Mutating an antibody Fv against an XRE family transcriptional regulator

The starting design is an antibody Fv that sits against helices and loops of a bacterial XRE family transcriptional regulator. All structures and binding outcomes here come from computation, not measurement.

Target: MGNKYTVPLNVGAIRESCFRPADKWTPPTGDELRYLLENVLNLSQEGLARHVGVNGRTVRRWVNGESDIAYSVWCILCIDAGLPPIWK

Starting design: VH: QVHLVQSGAEVKKPGASVKVSCKASGYDFTDYQAHWVRQAPGQRLEWMGWINVRLGSARYSQKFQDRVTITRDTSASTAYMELSSLRSEDTAVYYCALQGLFYPPGGLSIWGQGTMVTVSS VL: DIVMTQSPDSLAVSLGERATINCKSSQNLRYGDSGNIFLAWYQQKPGQPPKLLFYWASTRASGVPDRFSGSGSGTDFTLTISSLQAEDVAVYYCHQYLTPSRTFGGGTKVEIK

Co-folded model of the target and the binder:
């Protein structure tokens, strides 16, 4: 049936390039991350920090666009959101 | 295709609680957000809350947050909504509905048949 | 919460004539400058659950007849039935799903004149 990533994603607030293997990956913007957290995962920033084992300041920097979320952390969130492993 | 079947109609007294179930049949229940929406007779649709099926994290409408609990059992492919401290104005049809996480269509694409809850004094 | 306001509350339209339903949101429903518009339309017939007609404001759900169209942007949205049929008698709802707290419009009852 083809790759699930060849169909339009239901979460149209997040660019398709955010769902690619690491060598072709575009890091999500703070707004894209916020959308996934709030509308897909129902996680607060504090909840994300606890969920992936980072401090709250690190998450605030990701959401504010001051730094990019780590690819590995993003992959965990994509699994939580119901995607197959995006690194494959 | 996911198909939703809700538990049967309920008659309750004021002050009681009700728990409505919503069983999904289909491959990927965990690929959806489960929402609960109610409709009092002749009234508008009213969103109550939702749960991320995979994580189990729930969010509630501010109106209902003190009285509603939304849960799921992934092994049974079932979502639940429990509403406590029932009043006569809680008489309504309660729907479960799914929004897909990553595949179209957007919005609430799959709806259960509804569960009538009647609260009478 | 985003307030969704529908107008009119009800309308009566002759068979074969155009029905126009309006929905206004208290905030812009487009995600960013180029993203999707997080507005959906539902049809609800008596005794039935709602049925999705449109998502992303103008994207037709499977099985929805061509006489239905969804349009609009920003805060103003329209559902149009170009030639009303008897089976189109229903209540129509708009719905925003941009924010975690989803909200519905008040509904528009469409009747045959």
């Amino acid at each position: 049936m083809g790759n699930k990533y060849t169909v339009p994603l239901n979460v149209g607030a997040i660019r398709e390039s955010c769902f690619r293997p690491a060598d072709k990956w575009t890091p999500p913007t703070g707004d894209e991350l916020r959308y996934l957290l709030e509308n897909v995962l129902n996680l607060s920033q504090e909840g994300l920090a606890r969920h992936v084992g980072v401090n709250g300041r690190t998450v605030r920097r990701w959401v504010n666009g001051e730094s990019d979320i780590a690819y590995s952390v993003w992959c965990i969130l994509c699994i939580d959101a119901g995607l197959p492993p995006i690194w494959k | 295709q996911v198909h939703l079947v809700q538990s049967g109609a309920e008659v309750k007294k004021p002050g009681a609680s009700v728990k409505v179930s919503c069983k999904a049949s289909g491959y990927d229940f965990t690929d959806y957000q489960a929402h609960w929406v109610r409709q009092a007779p002749g009234q508008r649709l009213e969103w109550m809350g939702w749960i991320n099926v995979r994580l189990g994290s729930a969010r509630y409408s501010q109106k209902f947050q003190d009285r509603v609990t939304i849960t799921r059992d992934t092994s049974a492919s079932t979502a639940y909504m429990e509403l406590s401290s029932l009043r006569s104005e809680d008489t309504a049809v309660y729907y479960c509905a799914l929004q897909g996480l990553f595949y179209p269509p957007g919005g609430l694409s799959i709806w259960g048949q509804g569960t009538m809850v009647t609260v009478s004094s | 919460d985003i307030v969704m306001t529908q107008s009119p509350d009800s309308l009566a339209v002759s068979l074969g004539e155009r029905a126009t339903i309006n929905c206004k949101s208290s905030q812009n429903l487009r995600y960013g400058d180029s993203g999707n518009i997080f507005l959906a339309w539902y049809q609800q017939k008596p005794g039935q659950p709602p049925k999705l007609l449109f998502y992303w404001a103008s994207t037709r759900a499977s099985g929805v007849p061509d006489r239905f169209s969804g349009s609009g942007s920003g805060t103003d949205f329209t559902l149009t039935i170009s030639s009303l049929q008897a089976e189109d008698v229903a209540v129509y709802y708009c719905h925003q799903y941009l924010t975690p707290s989803r909200t519905f419009g008040g509904g528009t009852k469409v009747e045959i004149k």

Numbering runs sequentially along each chain, and Fv residues are marked heavy or light. Heavy CDR-H2 lies along target Asn39 to Leu43 and reaches target Ile79 to Gly82. CDR-H3 meets the target's N-terminal loop around Asn10. CDR-L1 rests against target Ala13 and Tyr35, and CDR-L3 against target Glu38 and Asn39. The starting design is the first running best.

1. Good or bad for binding: heavy Asn52→Asp/light Tyr31→Val? Prediction: Very bad. Heavy Asn52, in CDR-H2, hydrogen-bonds to the backbone of target Val40, while light Tyr31, in CDR-L1, lies against target Ala13, Asp31 and Tyr35. Aspartate lacks the amide donor and valine the ring, so either could be responsible. The mutant cannot be placed reliably.

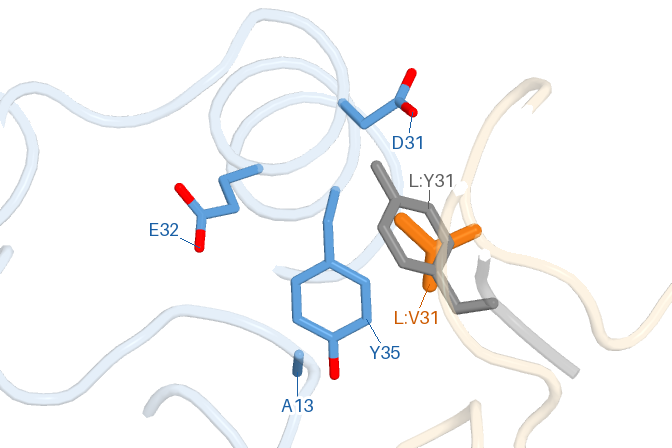
Light Tyr31→Val beside target Ala13, Asp31 and Tyr35, with the old side chain gray, the new one orange and target residues blue. Dashes in these pictures mark polar contacts in a single prediction; a bond that most other predictions lack is treated as absent in the text.

2. What happens to binding with light Trp56→Asn/Pro100→Thr? Prediction: It decreases. Light Trp56, in CDR-L2, covers target Asn10, and light Pro100, in CDR-L3, fits against target Glu38 and Asn39. Both rings give way to polar side chains, which may fit less closely, but the new pose is uncertain.

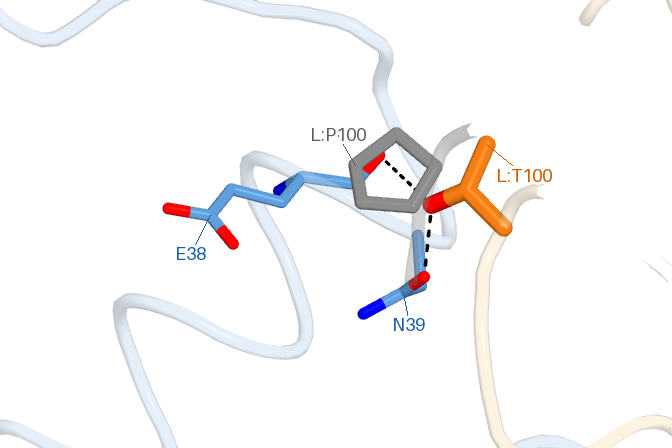
Light Pro100→Thr beside target Glu38 and Asn39.

3. After light Arg102→Leu, does the Fv bind more or less avidly? Prediction: Less avidly, it seems. This CDR-L3 arginine hydrogen-bonds to target Asn39, which a leucine side chain cannot do. That loss is a plausible cause, though no dependable pose confirms it.

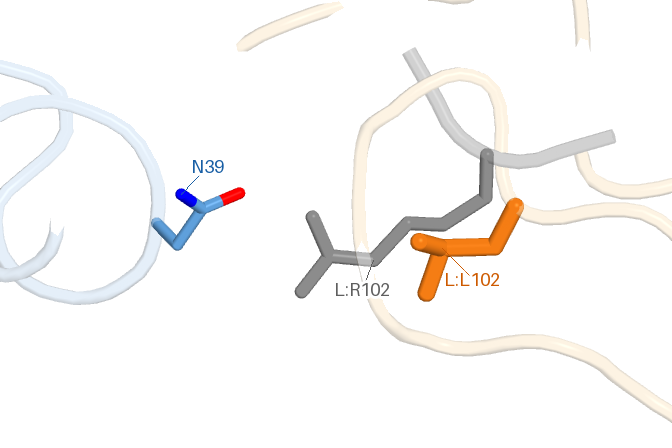
Light Arg102→Leu beside target Asn39.

4. Statement: heavy Arg54→Asn/Ser57→Thr would impair recognition of the target. True? Prediction: Not true; recognition improves. In CDR-H2, heavy Arg54 bonds to the backbone of target Ile79, whereas the shorter asparagine bonds to that of target Asp80. Heavy Thr57 keeps serine's hydrogen bond to the backbone of target Leu41, and light Asn36 gains a backbone bond with target Gly12. Compact polar groups may suit this exposed backbone. The pair becomes the running best.

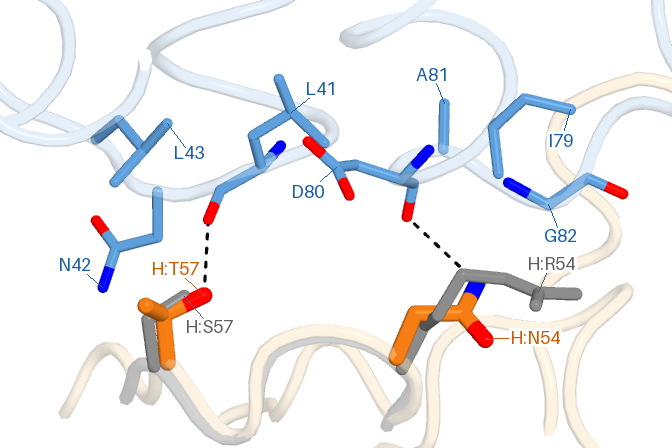
Heavy Arg54→Asn/Ser57→Thr beside target Leu41, Asn42, Ile79 and Asp80.

5. Is the Fv improved by heavy Phe102→Met/Pro104→Trp? Prediction: It appears not; binding worsens. Heavy Phe102, in CDR-H3, occupies a hydrophobic patch including target Phe19, Leu36, Ala81 and Leu83. Methionine reaches target Val11 but leaves target Leu36 and Ala81, perhaps filling the patch less well. Heavy Trp104 meets target Lys4, where proline had no lasting contact.

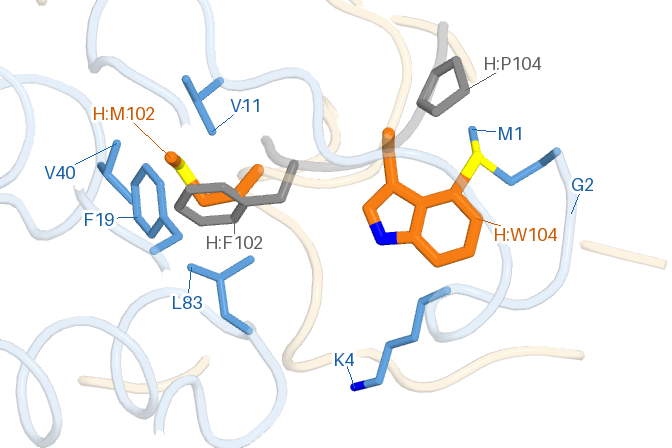
Heavy Phe102→Met/Pro104→Trp beside target Lys4, Val11, Phe19 and Leu83.

6. Good or bad for binding: heavy Arg59→Thr/Tyr103→Leu? Prediction: Very bad. In CDR-H2, threonine keeps arginine's hydrogen bond to target Asn42. In CDR-H3, heavy Tyr103 only grazes target Pro8, Leu9 and Pro84, and leucine gains a bond from its backbone to target Asn10. These contacts do not explain the drop.

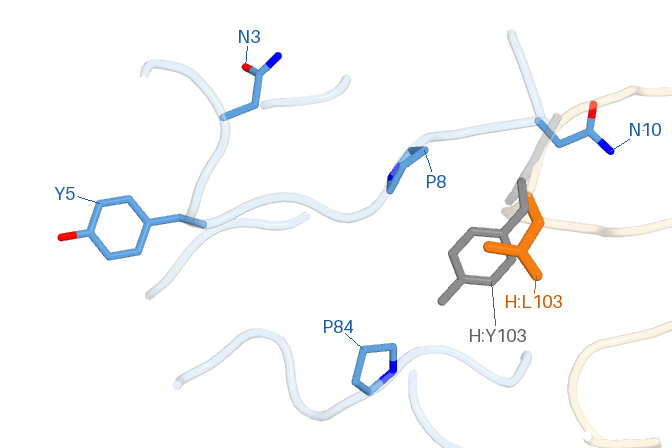
Heavy Tyr103→Leu beside target Pro8, Asn10 and Pro84.

7. What does heavy Asn52→Lys/light Asn36→Tyr do to binding? Prediction: It decreases sharply. Heavy Asn52 bonds to the backbone of target Val40, and light Asn36, in CDR-L1, pairs backbones with target Gly12. Longer side chains may crowd these close approaches, although the mutant's pose is unresolved. Both mutants that put a charge at heavy position 52 fare poorly, but each carries a second mutation.

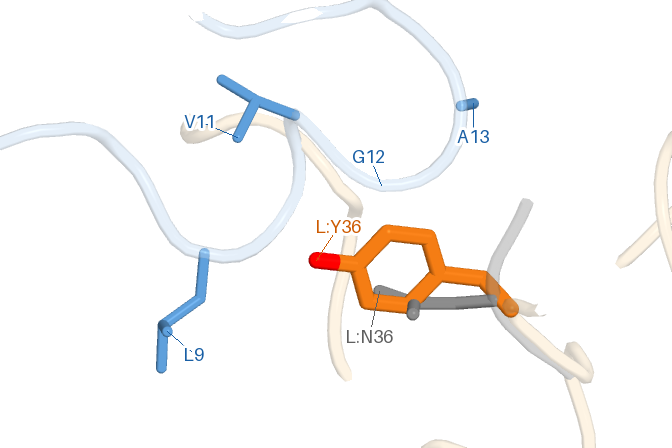
Light Asn36→Tyr, laid onto the earlier design's pose, beside target Val11, Gly12 and Ala13.

8. After heavy Asp31→Gly, is the target bound more or less avidly? Prediction: More avidly, it seems. This CDR-H1 position only skims target Gly82, before and after, and heavy Asn52 loses contact with target Leu41. The contacts offer no explanation, though shedding a negative charge in the region of target Asp80 might help. The glycine joins the running best.

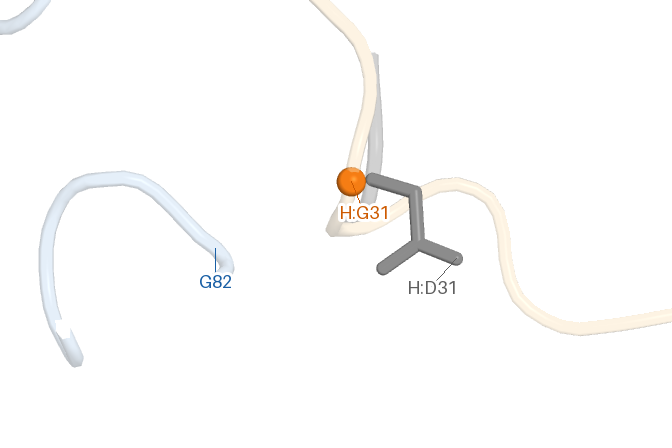
Heavy Asp31→Gly beside target Gly82.

9. Statement: heavy Thr57→Ser/light Arg102→Leu would impair recognition. True? Prediction: True, and severely. Serine retains threonine's contacts with target Leu41 and Asn42, while leucine gives up arginine's now faint contact with target Asn39. The bonds from heavy Arg59 to target Asn42 and from light Asn36 to target Gly12 disappear. The leucine was unfavorable alone, so it probably contributes here.

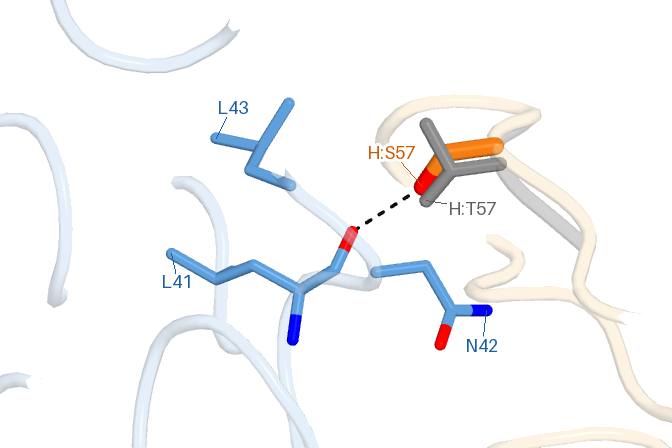
Heavy Thr57→Ser beside target Leu41, Asn42 and Leu43.

10. Does light Tyr31→His/Pro100→Leu improve the Fv? Prediction: It appears not; binding worsens greatly. Histidine still lies against target Ala13 and Tyr35 but loses tyrosine's hydrogen bond to the backbone of target Asp31, perhaps for lack of reach. Leucine keeps proline's contact with target Glu38 but not with target Asn39. Either loss could matter.

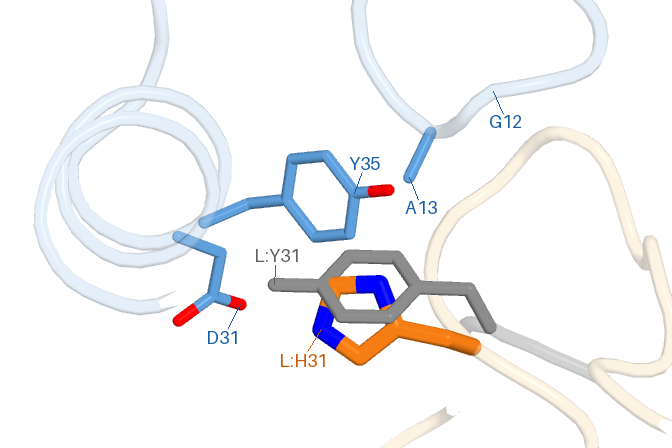
Light Tyr31→His beside target Ala13, Asp31 and Tyr35.

11. Good or bad for binding: heavy Arg59→Val/light Phe38→Tyr? Prediction: Very bad. Valine touches target Asn42 without arginine's hydrogen bond. In CDR-L1, light Phe38 lies against target Gly12 and Tyr35, and tyrosine adds bonds to the backbone of target Val11 and Ala13. However, light Asn36 loses its bond with target Gly12, so the added hydroxyl may disturb the loop's fit.

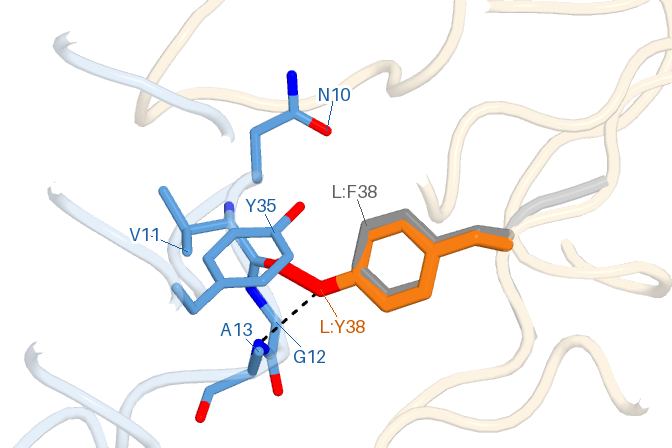
Light Phe38→Tyr beside target Val11, Gly12, Ala13 and Tyr35.

12. What happens to binding with heavy Leu101→Phe/light Thr99→Ile? Prediction: It decreases. In CDR-H3, phenylalanine keeps leucine's contact with target Val40 and also reaches target Tyr35. Light position 99, in CDR-L3, just brushes target Asn39 either way. The extra hydrophobic bulk brings no net benefit, and the contacts do not show why.

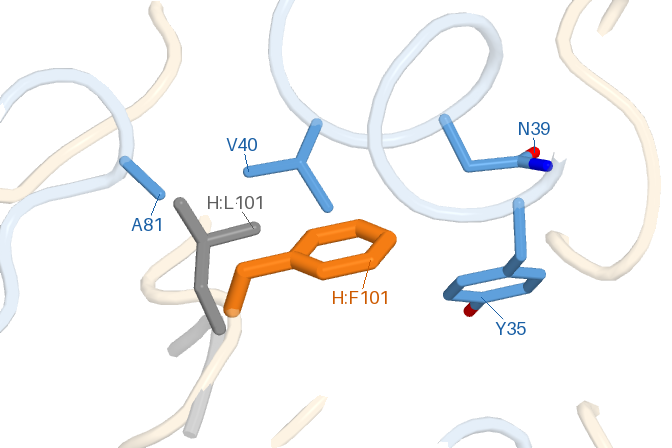
Heavy Leu101→Phe beside target Tyr35 and Val40.

13. After heavy Phe102→Tyr, does the Fv bind more or less avidly? Prediction: Less avidly, it seems. Tyrosine rests against target Leu9 and Leu83, losing phenylalanine's contacts with target Val11, Phe19, Leu36 and Ala81 and its backbone bond with target Asn10. A hydroxyl is costly to bury among nonpolar groups, which may push the ring out of the patch.

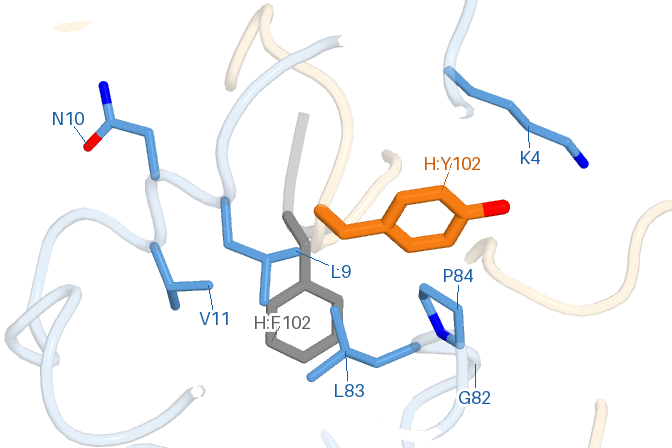
Heavy Phe102→Tyr beside target Leu9, Asn10, Val11 and Leu83.

14. Statement: heavy Arg59→Lys would impair recognition. True? Prediction: Not true; recognition stays about steady. Lysine only grazes target Asn42, losing arginine's hydrogen bond, while the backbones of heavy Tyr103 and Pro105 gain bonds to target Asn10. Since the threonine mutant kept the bond and fared poorly, length or positive charge may matter more here. The running best keeps arginine.

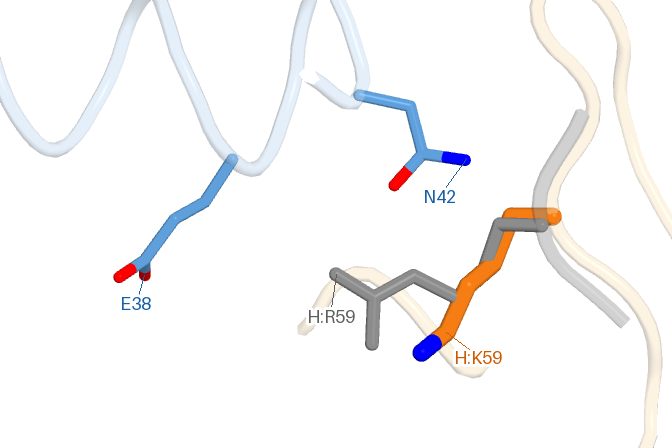
Heavy Arg59→Lys beside target Glu38 and Asn42.

15. Is the Fv improved by light Trp56→Gln/Pro100→Gln? Prediction: It appears not; binding worsens greatly. Light Trp56 now only brushes target Asn10, and its replacement brushes target Gly12. Light Gln100 trades proline's close fit with target Glu38 and Asn39 for a glancing contact with the glutamate. Bonds elsewhere to target Gly12 and Asn42 are lost, suggesting a wider shift.

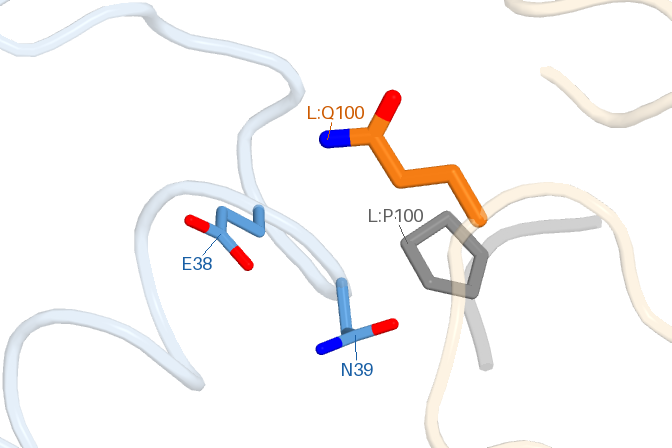
Light Pro100→Gln beside target Glu38 and Asn39.

16. Good or bad for binding: heavy Leu55→Ala/light Gly35→Glu? Prediction: Good. Heavy Leu55, in CDR-H2, lies against target Leu41, Leu43 and Asp80, and alanine gives up most of that contact. Yet heavy Asn52 and Asn54 gain bonds to the backbone of target Ala81 and Ile79, respectively, so the smaller residue may let the loop settle. In CDR-L1, glutamate loses glycine's faint touch on target Gly12. The two mutations are untested separately, and both enter the running best.

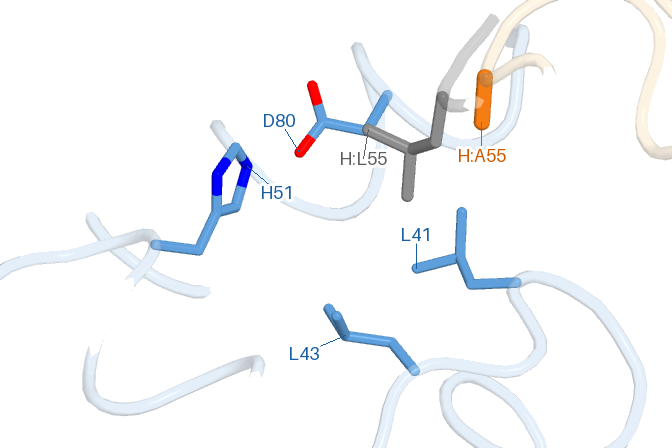
Heavy Leu55→Ala beside target Leu41, Leu43 and Asp80.

17. What does heavy Tyr103→Val/light Ser34→Leu do to binding? Prediction: It decreases sharply. Valine loses tyrosine's contact with target Leu9. In CDR-L1, leucine swaps serine's bond to the backbone of target Gly12 for contacts with target Ala13, Asp31, Glu32 and Tyr35. Heavy Phe102 also loses its bond with target Asn10, so the new contacts seem to come at the expense of the grip on the N-terminal loop.

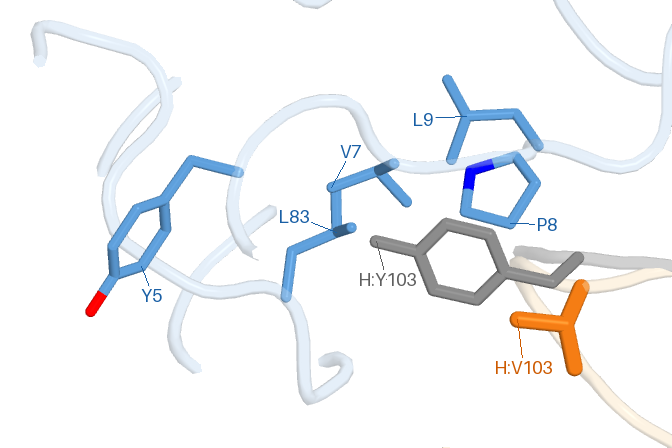
Heavy Tyr103→Val beside target Pro8, Leu9 and Leu83.

18. After light Pro100→Leu, is the target bound more or less avidly? Prediction: Far less avidly, it seems. Leucine still meets target Glu38 and Asn39, but heavy Phe102 loses its bond with target Asn10 and light Phe38 leaves target Tyr35. With threonine and glutamine also appearing in poorer mutants, proline's rigid ring probably holds CDR-L3 in a useful shape.

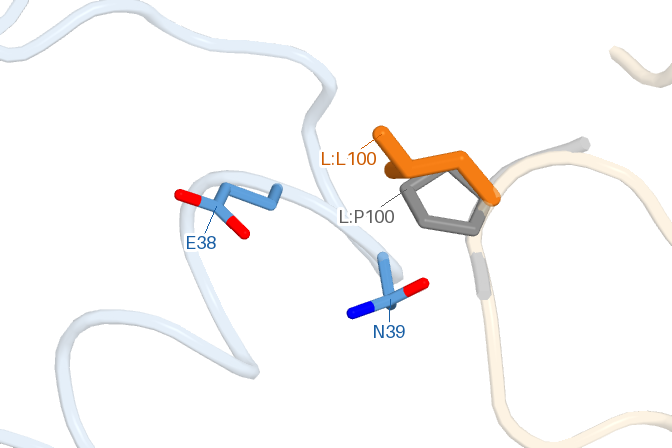
Light Pro100→Leu beside target Glu38 and Asn39.

The best design overall is mutant 16, which carries heavy Asp31→Gly/Arg54→Asn/Leu55→Ala/Ser57→Thr and light Gly35→Glu. It is predicted to bind far better than the starting design, with a confidently modelled interface.

Final design: VH: QVHLVQSGAEVKKPGASVKVSCKASGYDFTGYQAHWVRQAPGQRLEWMGWINVNAGTARYSQKFQDRVTITRDTSASTAYMELSSLRSEDTAVYYCALQGLFYPPGGLSIWGQGTMVTVSS VL: DIVMTQSPDSLAVSLGERATINCKSSQNLRYGDSENIFLAWYQQKPGQPPKLLFYWASTRASGVPDRFSGSGSGTDFTLTISSLQAEDVAVYYCHQYLTPSRTFGGGTKVEIK

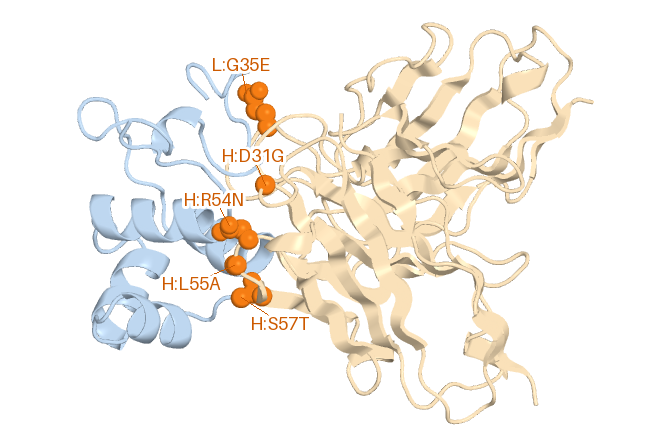
The whole final complex, with the target pale blue, the Fv pale orange and side chains that differ from the start as orange spheres.

Against this target, the predictions favor compact, neutral hydrogen-bonding side chains in CDR-H2: heavy Asn52, Asn54 and Thr57 meet the target backbone at Val40, Leu41 and Ile79 to Ala81. They favor small residues at heavy 31 and 55, arginine or lysine at heavy 59 beside target Asn42, and phenylalanine at heavy 102 against the hydrophobic patch around target Val11 and Leu83. On the light chain they favor Pro100 and Arg102 near target Asn39. Less certainly, since these were only changed in pairs, they favor keeping heavy Tyr103, light Tyr31 and Phe38 against target Tyr35, and light Ser34 and Asn36 beside target Gly12.

The clearest mutations to avoid are tyrosine at heavy 102 and leucine at light 100 or 102, each predicted to weaken binding on its own. A charge at heavy 52 is also suspect, as is added bulk that gains contacts while costing existing backbone hydrogen bonds.